# Reading a nanobody interface, one edit at a time

The starting design is a 115-residue nanobody (VHH) that sits with all three CDR loops against its target, an OST-HTH/LOTUS domain-containing protein from Bacteroidota. Every structure and outcome here is computed, and nothing is measured.

Target sequence: KKSSKANYDKITSKDIQLISQTIEDLADDDGWAFLGDVGSLLQKKQPNFDSRNYGFAKLTPLISSIDTFEIDKRESGNGRFKLVYVRIQEKKTKKHSRRKRTV

Starting design: QVQLQESGGGLVQAGGSLRLSCAASGSILKGAIITWYRQAPGKQREWVATMGAVLPPRYASSVEGRFTLSRDNAKNTVYLQMNSLKPEDTAVYYCNLERHRGDYWGQGTQVTVSS

Numbering runs sequentially along each chain and follows no antibody scheme.

In the binder's CDR2, the backbones of A53, V54 and L55 hydrogen-bond to D37 on a target helix. In CDR3, binder H100 lies among target W32, D72, R74 and Y85, while binder E98 hydrogen-bonds to target S76 and binder R101 pairs with target D30. In CDR1, binder K30 bonds to the backbone of target A27, and binder I33 rests against target F34 and L83. The binder's framework adds a contact from W47 to target F81.

Each mutant is made from the running best and compared with it, beginning with this design.

## 1. Mutant P57N

Does the P57N mutant represent an improvement in binding to the target?

Prediction: No, it is a predicted regression.

Neither proline nor asparagine at this CDR2 position keeps a steady contact with the target. Elsewhere, binder V54 loses target L41 and K44, and binder E98 loses target L83, although binder K30 settles against target A27. Proline restricts the backbone, so it may hold the neighbouring residues in a useful shape.

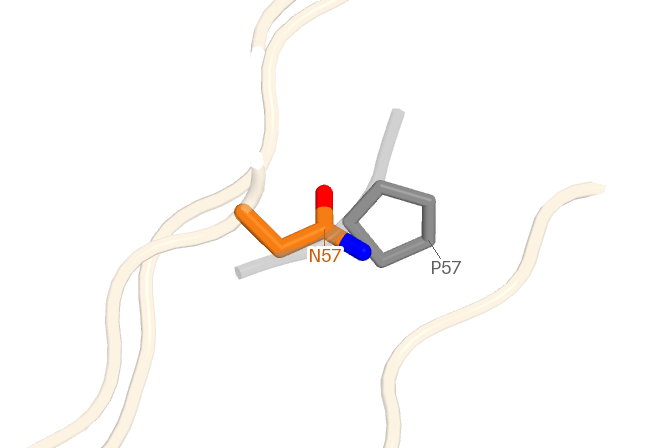
Close-up of P57N, with the old side chain gray and the new one orange; target residues, blue in close-ups, are too distant to be drawn here. The close-ups each come from a single predicted structure, whose polar contacts are dashed; the text counts only contacts that most of the models share.

## 2. Mutant E98T

What verdict would you give E98T for binding the target?

Prediction: Neutral; computed binding is flat.

In CDR3, the glutamate touches target S76 and L83 and hydrogen-bonds to the serine. The shorter threonine keeps only the leucine contact, and binder H100 loses its side-chain bond to target R74. These polar contacts appear dispensable.

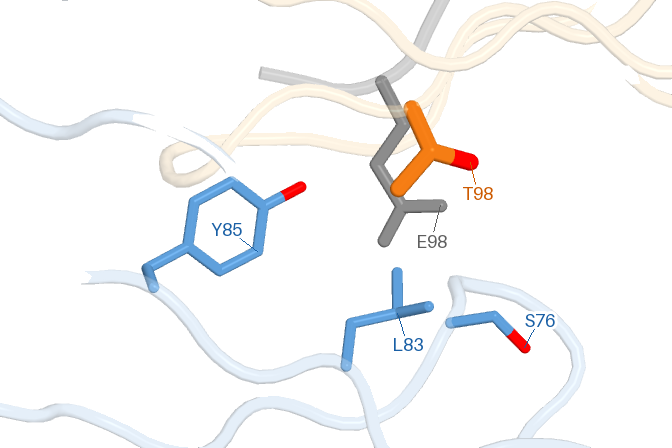
E98T beside target S76, L83 and Y85.

## 3. Mutant R99T

Does R99T cost us anything in binding to the target?

Prediction: No cost; modelled binding holds.

This CDR3 arginine only grazes target D28, D29 and Y85, and threonine just brushes the tyrosine. Hydrogen bonds appear from binder Y37 to target N78 and from binder E98 to the backbone of target G77. Meanwhile binder E98 loses its bond to target S76, and binder W47 and R101 no longer lean on target F81 and D30, respectively. The gains and losses may cancel.

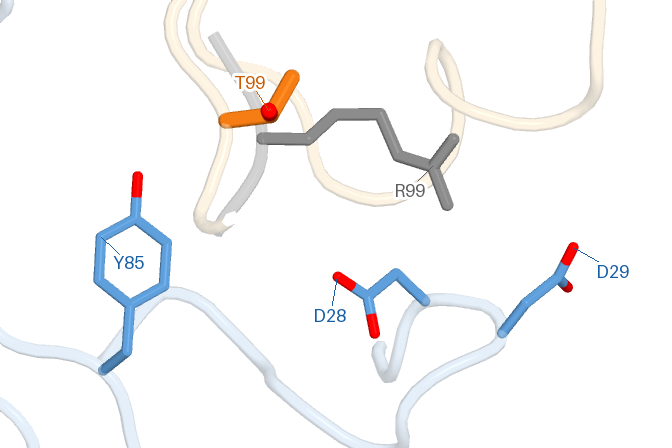
R99T with target D28, D29 and Y85.

## 4. Mutant H100E

Would the H100E mutant bind the target more weakly than the running best, or more strongly?

Prediction: Far more weakly, as computed.

The CDR3 histidine fits against target W32, D72, R74 and Y85, hydrogen-bonding to the aspartate and arginine. The glutamate cannot be placed reliably, so its contacts are unknown. Losing the ring and bringing a negative charge near target D72 is a plausible cause.

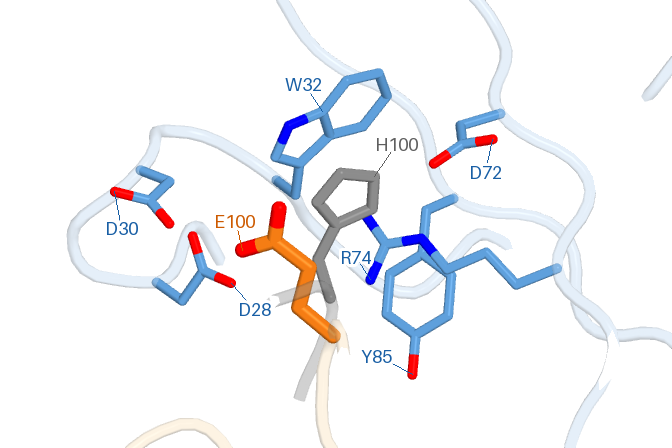
H100E with target residues including W32, D72, R74 and Y85.

## 5. Mutant S27G

Is S27G expected to increase the binder's affinity for the target?

Prediction: No; little change is expected.

The CDR1 serine skims target D29, and glycine makes no lasting contact. The salt bridge from binder R101 to target D30 also disappears, suggesting that this edge of the interface contributes little.

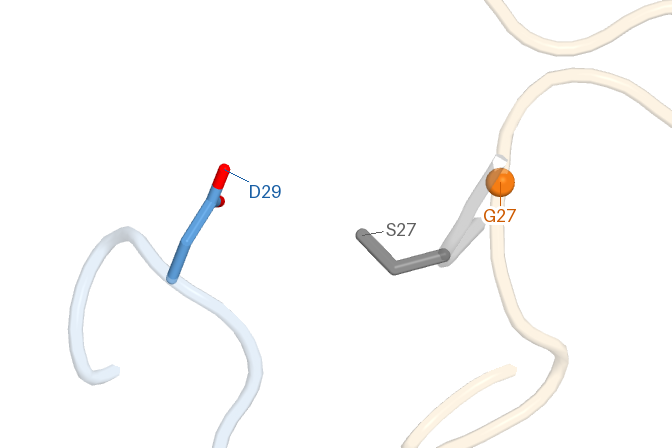
S27G near target D29.

## 6. Mutant V54T

What would you expect if V54T were applied to the binder?

Prediction: Binding is expected to stay roughly unchanged.

The CDR2 valine nestles against target helix residues L26, D37, S40, L41 and K44. Threonine, similar in shape but polar, gives up that packing. It keeps the backbone bond to target D37 and adds hydrogen bonds to target S40 and the D37 backbone, which may compensate.

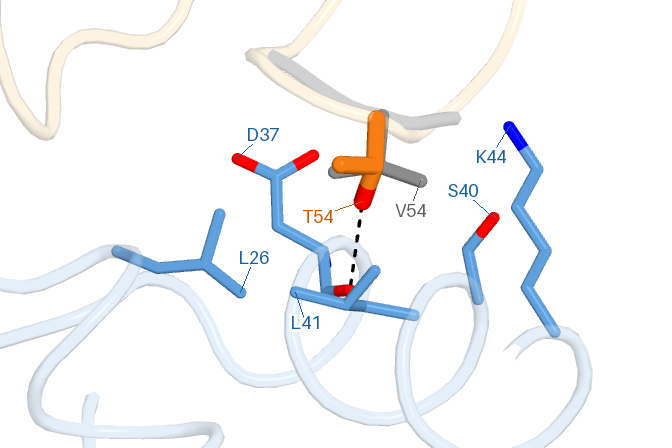
V54T among target L26, D37, S40, L41 and K44.

## 7. Mutant H100L

Does H100L improve binding to the target?

Prediction: No, modelled binding regresses.

Leucine touches the same target residues as histidine and keeps the backbone bond to target R74, but its side chain cannot hydrogen-bond to target D72 or R74. Binder R99 gains a backbone bond to target R74, while binder R101 stops resting against target D30. Hydrophobic bulk alone seems insufficient in this partly charged site.

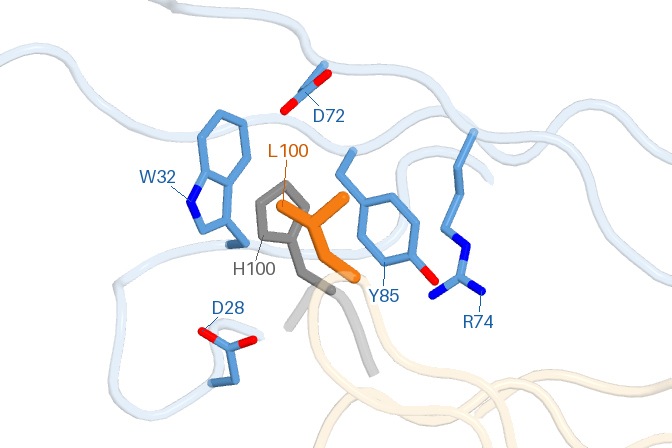
H100L with target D28, W32, D72, R74 and Y85.

## 8. Mutant H100N

What is your verdict on H100N for binding the target?

Prediction: Unfavourable; predicted binding goes down.

Asparagine still touches target W32 and Y85 and keeps the backbone bond to target R74. It loses histidine's packing and side-chain bonds with target D72 and R74. Polarity apparently needs the ring's reach and shape to be useful here.

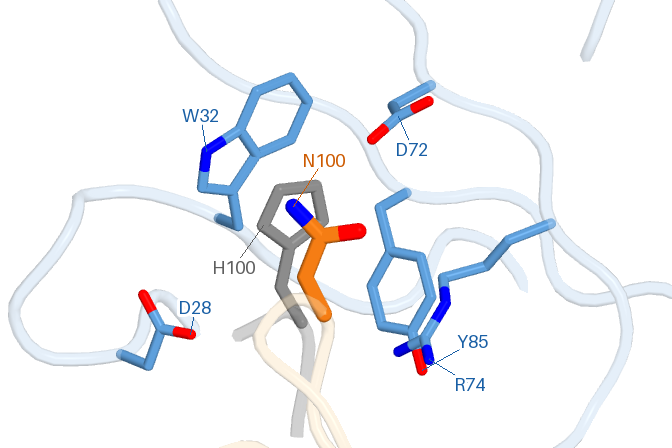
H100N among target D28, W32, D72, R74 and Y85.

## 9. Mutant R101S

Does R101S cost any binding to the target?

Prediction: No; computed binding holds.

The CDR3 arginine lies against target D30 in a salt bridge, whereas serine makes only glancing contact with target D28 and D30. Water competes well for surface charges, which may explain why the bridge is expendable.

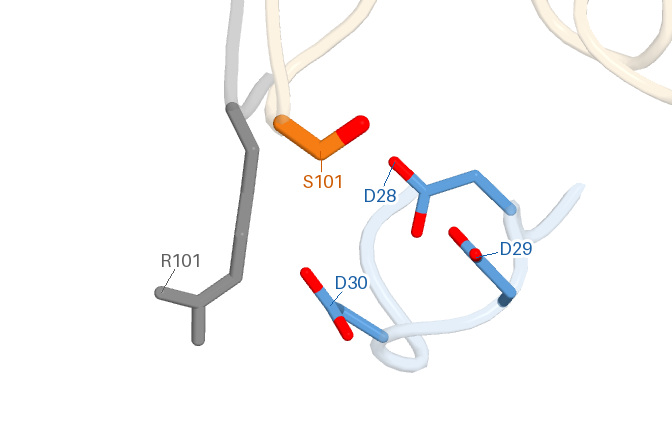
R101S beside target D28, D29 and D30.

## 10. Mutant I33M

Would I33M make binding weaker or stronger than in the running best?

Prediction: Probably neither; the two are modelled as roughly equal.

The CDR1 isoleucine touches target F34 and L83, while the more flexible methionine touches only the phenylalanine. That hydrophobic contact may be enough. The starting design remains the running best.

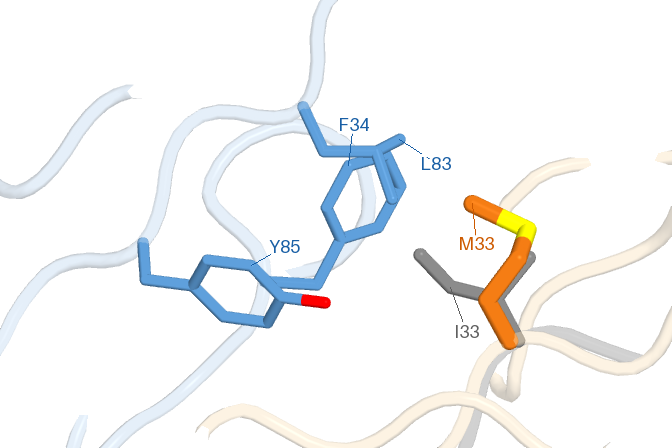
I33M with target F34, L83 and Y85.

## 11. Mutant L55I

Is L55I expected to raise affinity for the target?

Prediction: Yes, an increase is expected, and this mutant becomes the running best.

Like leucine, isoleucine at this CDR2 position meets target F34 and G36 and bonds through its backbone to target D37. It also presses against that aspartate, so branching nearer the backbone may fit the helix better. Elsewhere, binder E98 moves its hydrogen bond from target S76 to the backbone of target G77, and binder W47 leaves target F81.

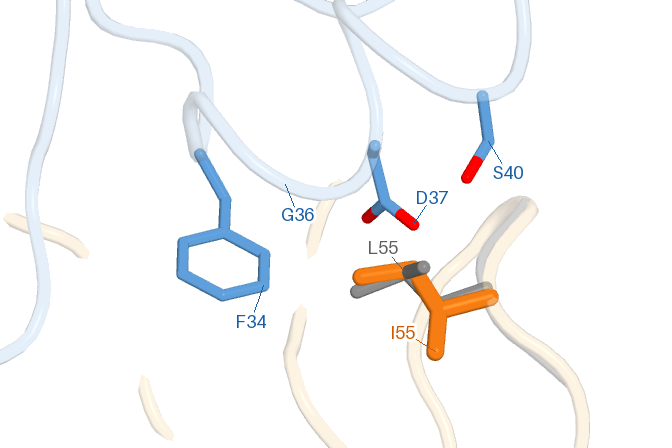
L55I beside target F34, G36, D37 and S40.

## 12. Mutant E98T

What would you expect if E98T were applied on top of L55I?

Prediction: Roughly unchanged binding is expected, and the edit is not kept.

The glutamate now forms a salt bridge with target R74, bonds to the backbone of target G77 and touches target S76 and L83. Threonine contacts only the serine, with a hydrogen bond. Binder D103 takes over the bridge and also bonds to target S76, so a nearby acid may cover the loss.

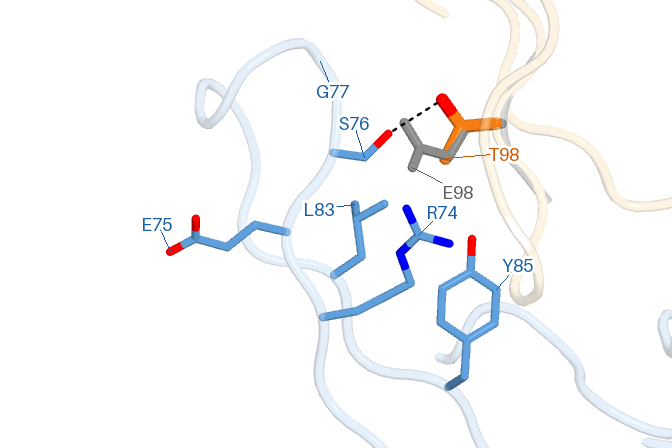
E98T with target residues including R74, S76, G77 and L83.

## 13. Mutant R58Q

Is the R58Q mutant an improvement in binding to the target?

Prediction: No, it is a computed regression.

Neither arginine nor glutamine at this CDR2 position stays in touch with the target. The edit removes a positive charge, but the contacts do not explain the result.

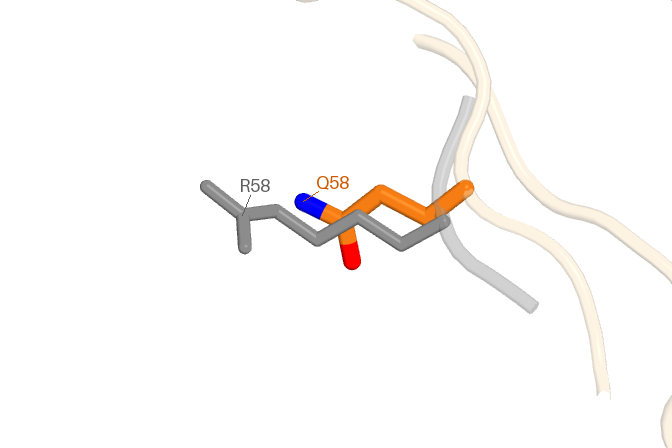
R58Q, with no target residue near enough to be drawn.

## 14. Mutant G52Y

How would you judge G52Y for binding the target?

Prediction: Very favourable; predicted binding rises sharply, and G52Y joins L55I in the running best.

The CDR2 glycine scarcely reaches target D37. Tyrosine lies against target F34, probably filling empty space with a contact between aromatic rings. The gain comes even though binder I33 loses touch with target L83.

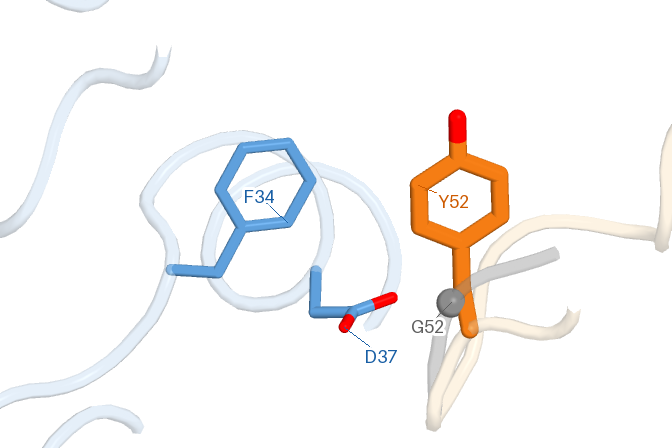
G52Y beside target F34 and D37.

## 15. Mutant S27G

Does S27G cost us any binding alongside G52Y and L55I?

Prediction: No cost; predicted binding holds, and the running best is unchanged.

Again, glycine removes only a faint contact with target D29. This serine seems to matter little in either setting.

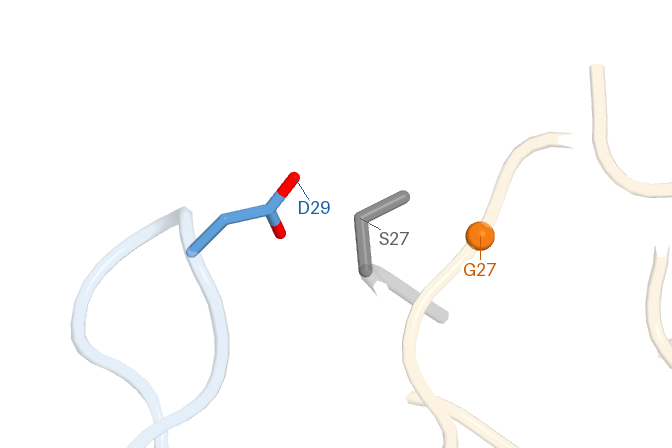
S27G with target D29.

## 16. Mutant Y52K

Would the Y52K mutant bind more weakly or more strongly than the running best?

Prediction: It is modelled to bind far more weakly, so tyrosine stays.

Lysine still touches target F34, so the mere presence of a contact cannot explain the difference. A flexible, charged chain is probably a poor substitute for a broad ring against phenylalanine.

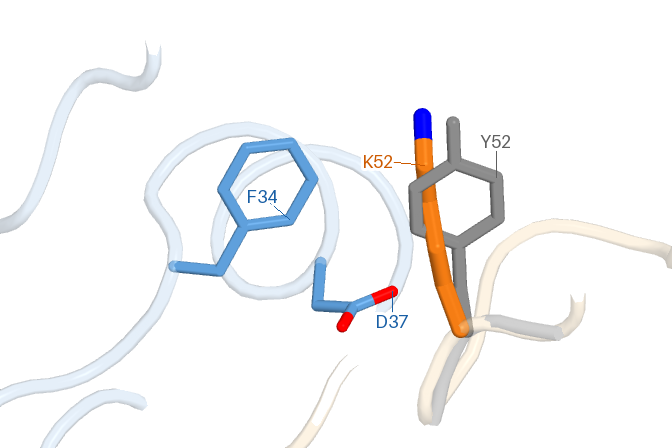
Y52K near target F34 and D37.

## 17. Mutant I33L

Is I33L expected to increase affinity for the target?

Prediction: No; a decrease is expected.

Leucine keeps isoleucine's contact with target F34 and adds target L83. Binder W47 also regains target F81, and binder H100 hydrogen-bonds to target W32. These additions do not explain the decline, and they show that more contacts need not mean a better design.

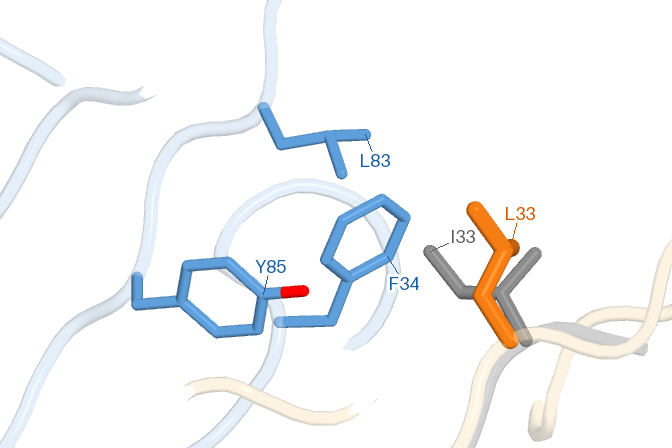
I33L with target F34, L83 and Y85.

## What this target wants

The best design overall carries G52Y and L55I. It is predicted to bind far better than the start, and its interface is modelled with confidence.

Final design: QVQLQESGGGLVQAGGSLRLSCAASGSILKGAIITWYRQAPGKQREWVATMYAVIPPRYASSVEGRFTLSRDNAKNTVYLQMNSLKPEDTAVYYCNLERHRGDYWGQGTQVTVSS

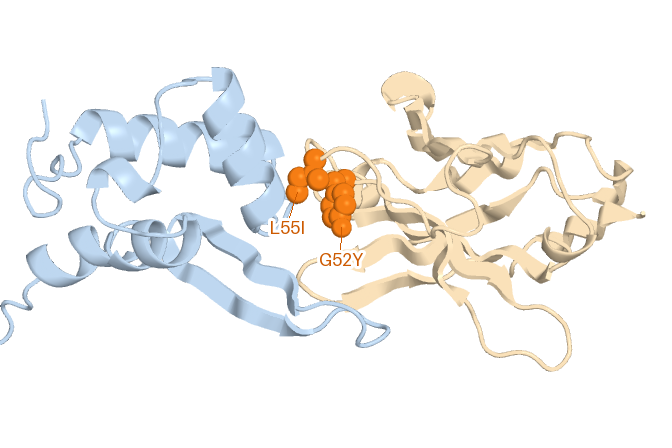
The final complex, with the target pale blue, the binder pale orange and the side chains from G52Y and L55I as orange spheres.

In CDR2, the predictions favour tyrosine at binder position 52, against target F34, and isoleucine at 55, against target G36 and D37. The backbone of binder positions 53 to 55 hydrogen-bonds to target D37, and position 54 accepts valine or threonine. In CDR3, they favour histidine at binder position 100, which combines a ring beside target W32 and Y85 with a hydrogen bond to target D72.

The edits tried at binder positions 27, 98, 99 and 101 are tolerated, as is methionine at 33. The predictions argue against glycine or lysine at binder position 52, glutamate, leucine or asparagine at 100, and leucine at 33. They also favour keeping binder P57 and R58, although neither holds a steady contact with the target.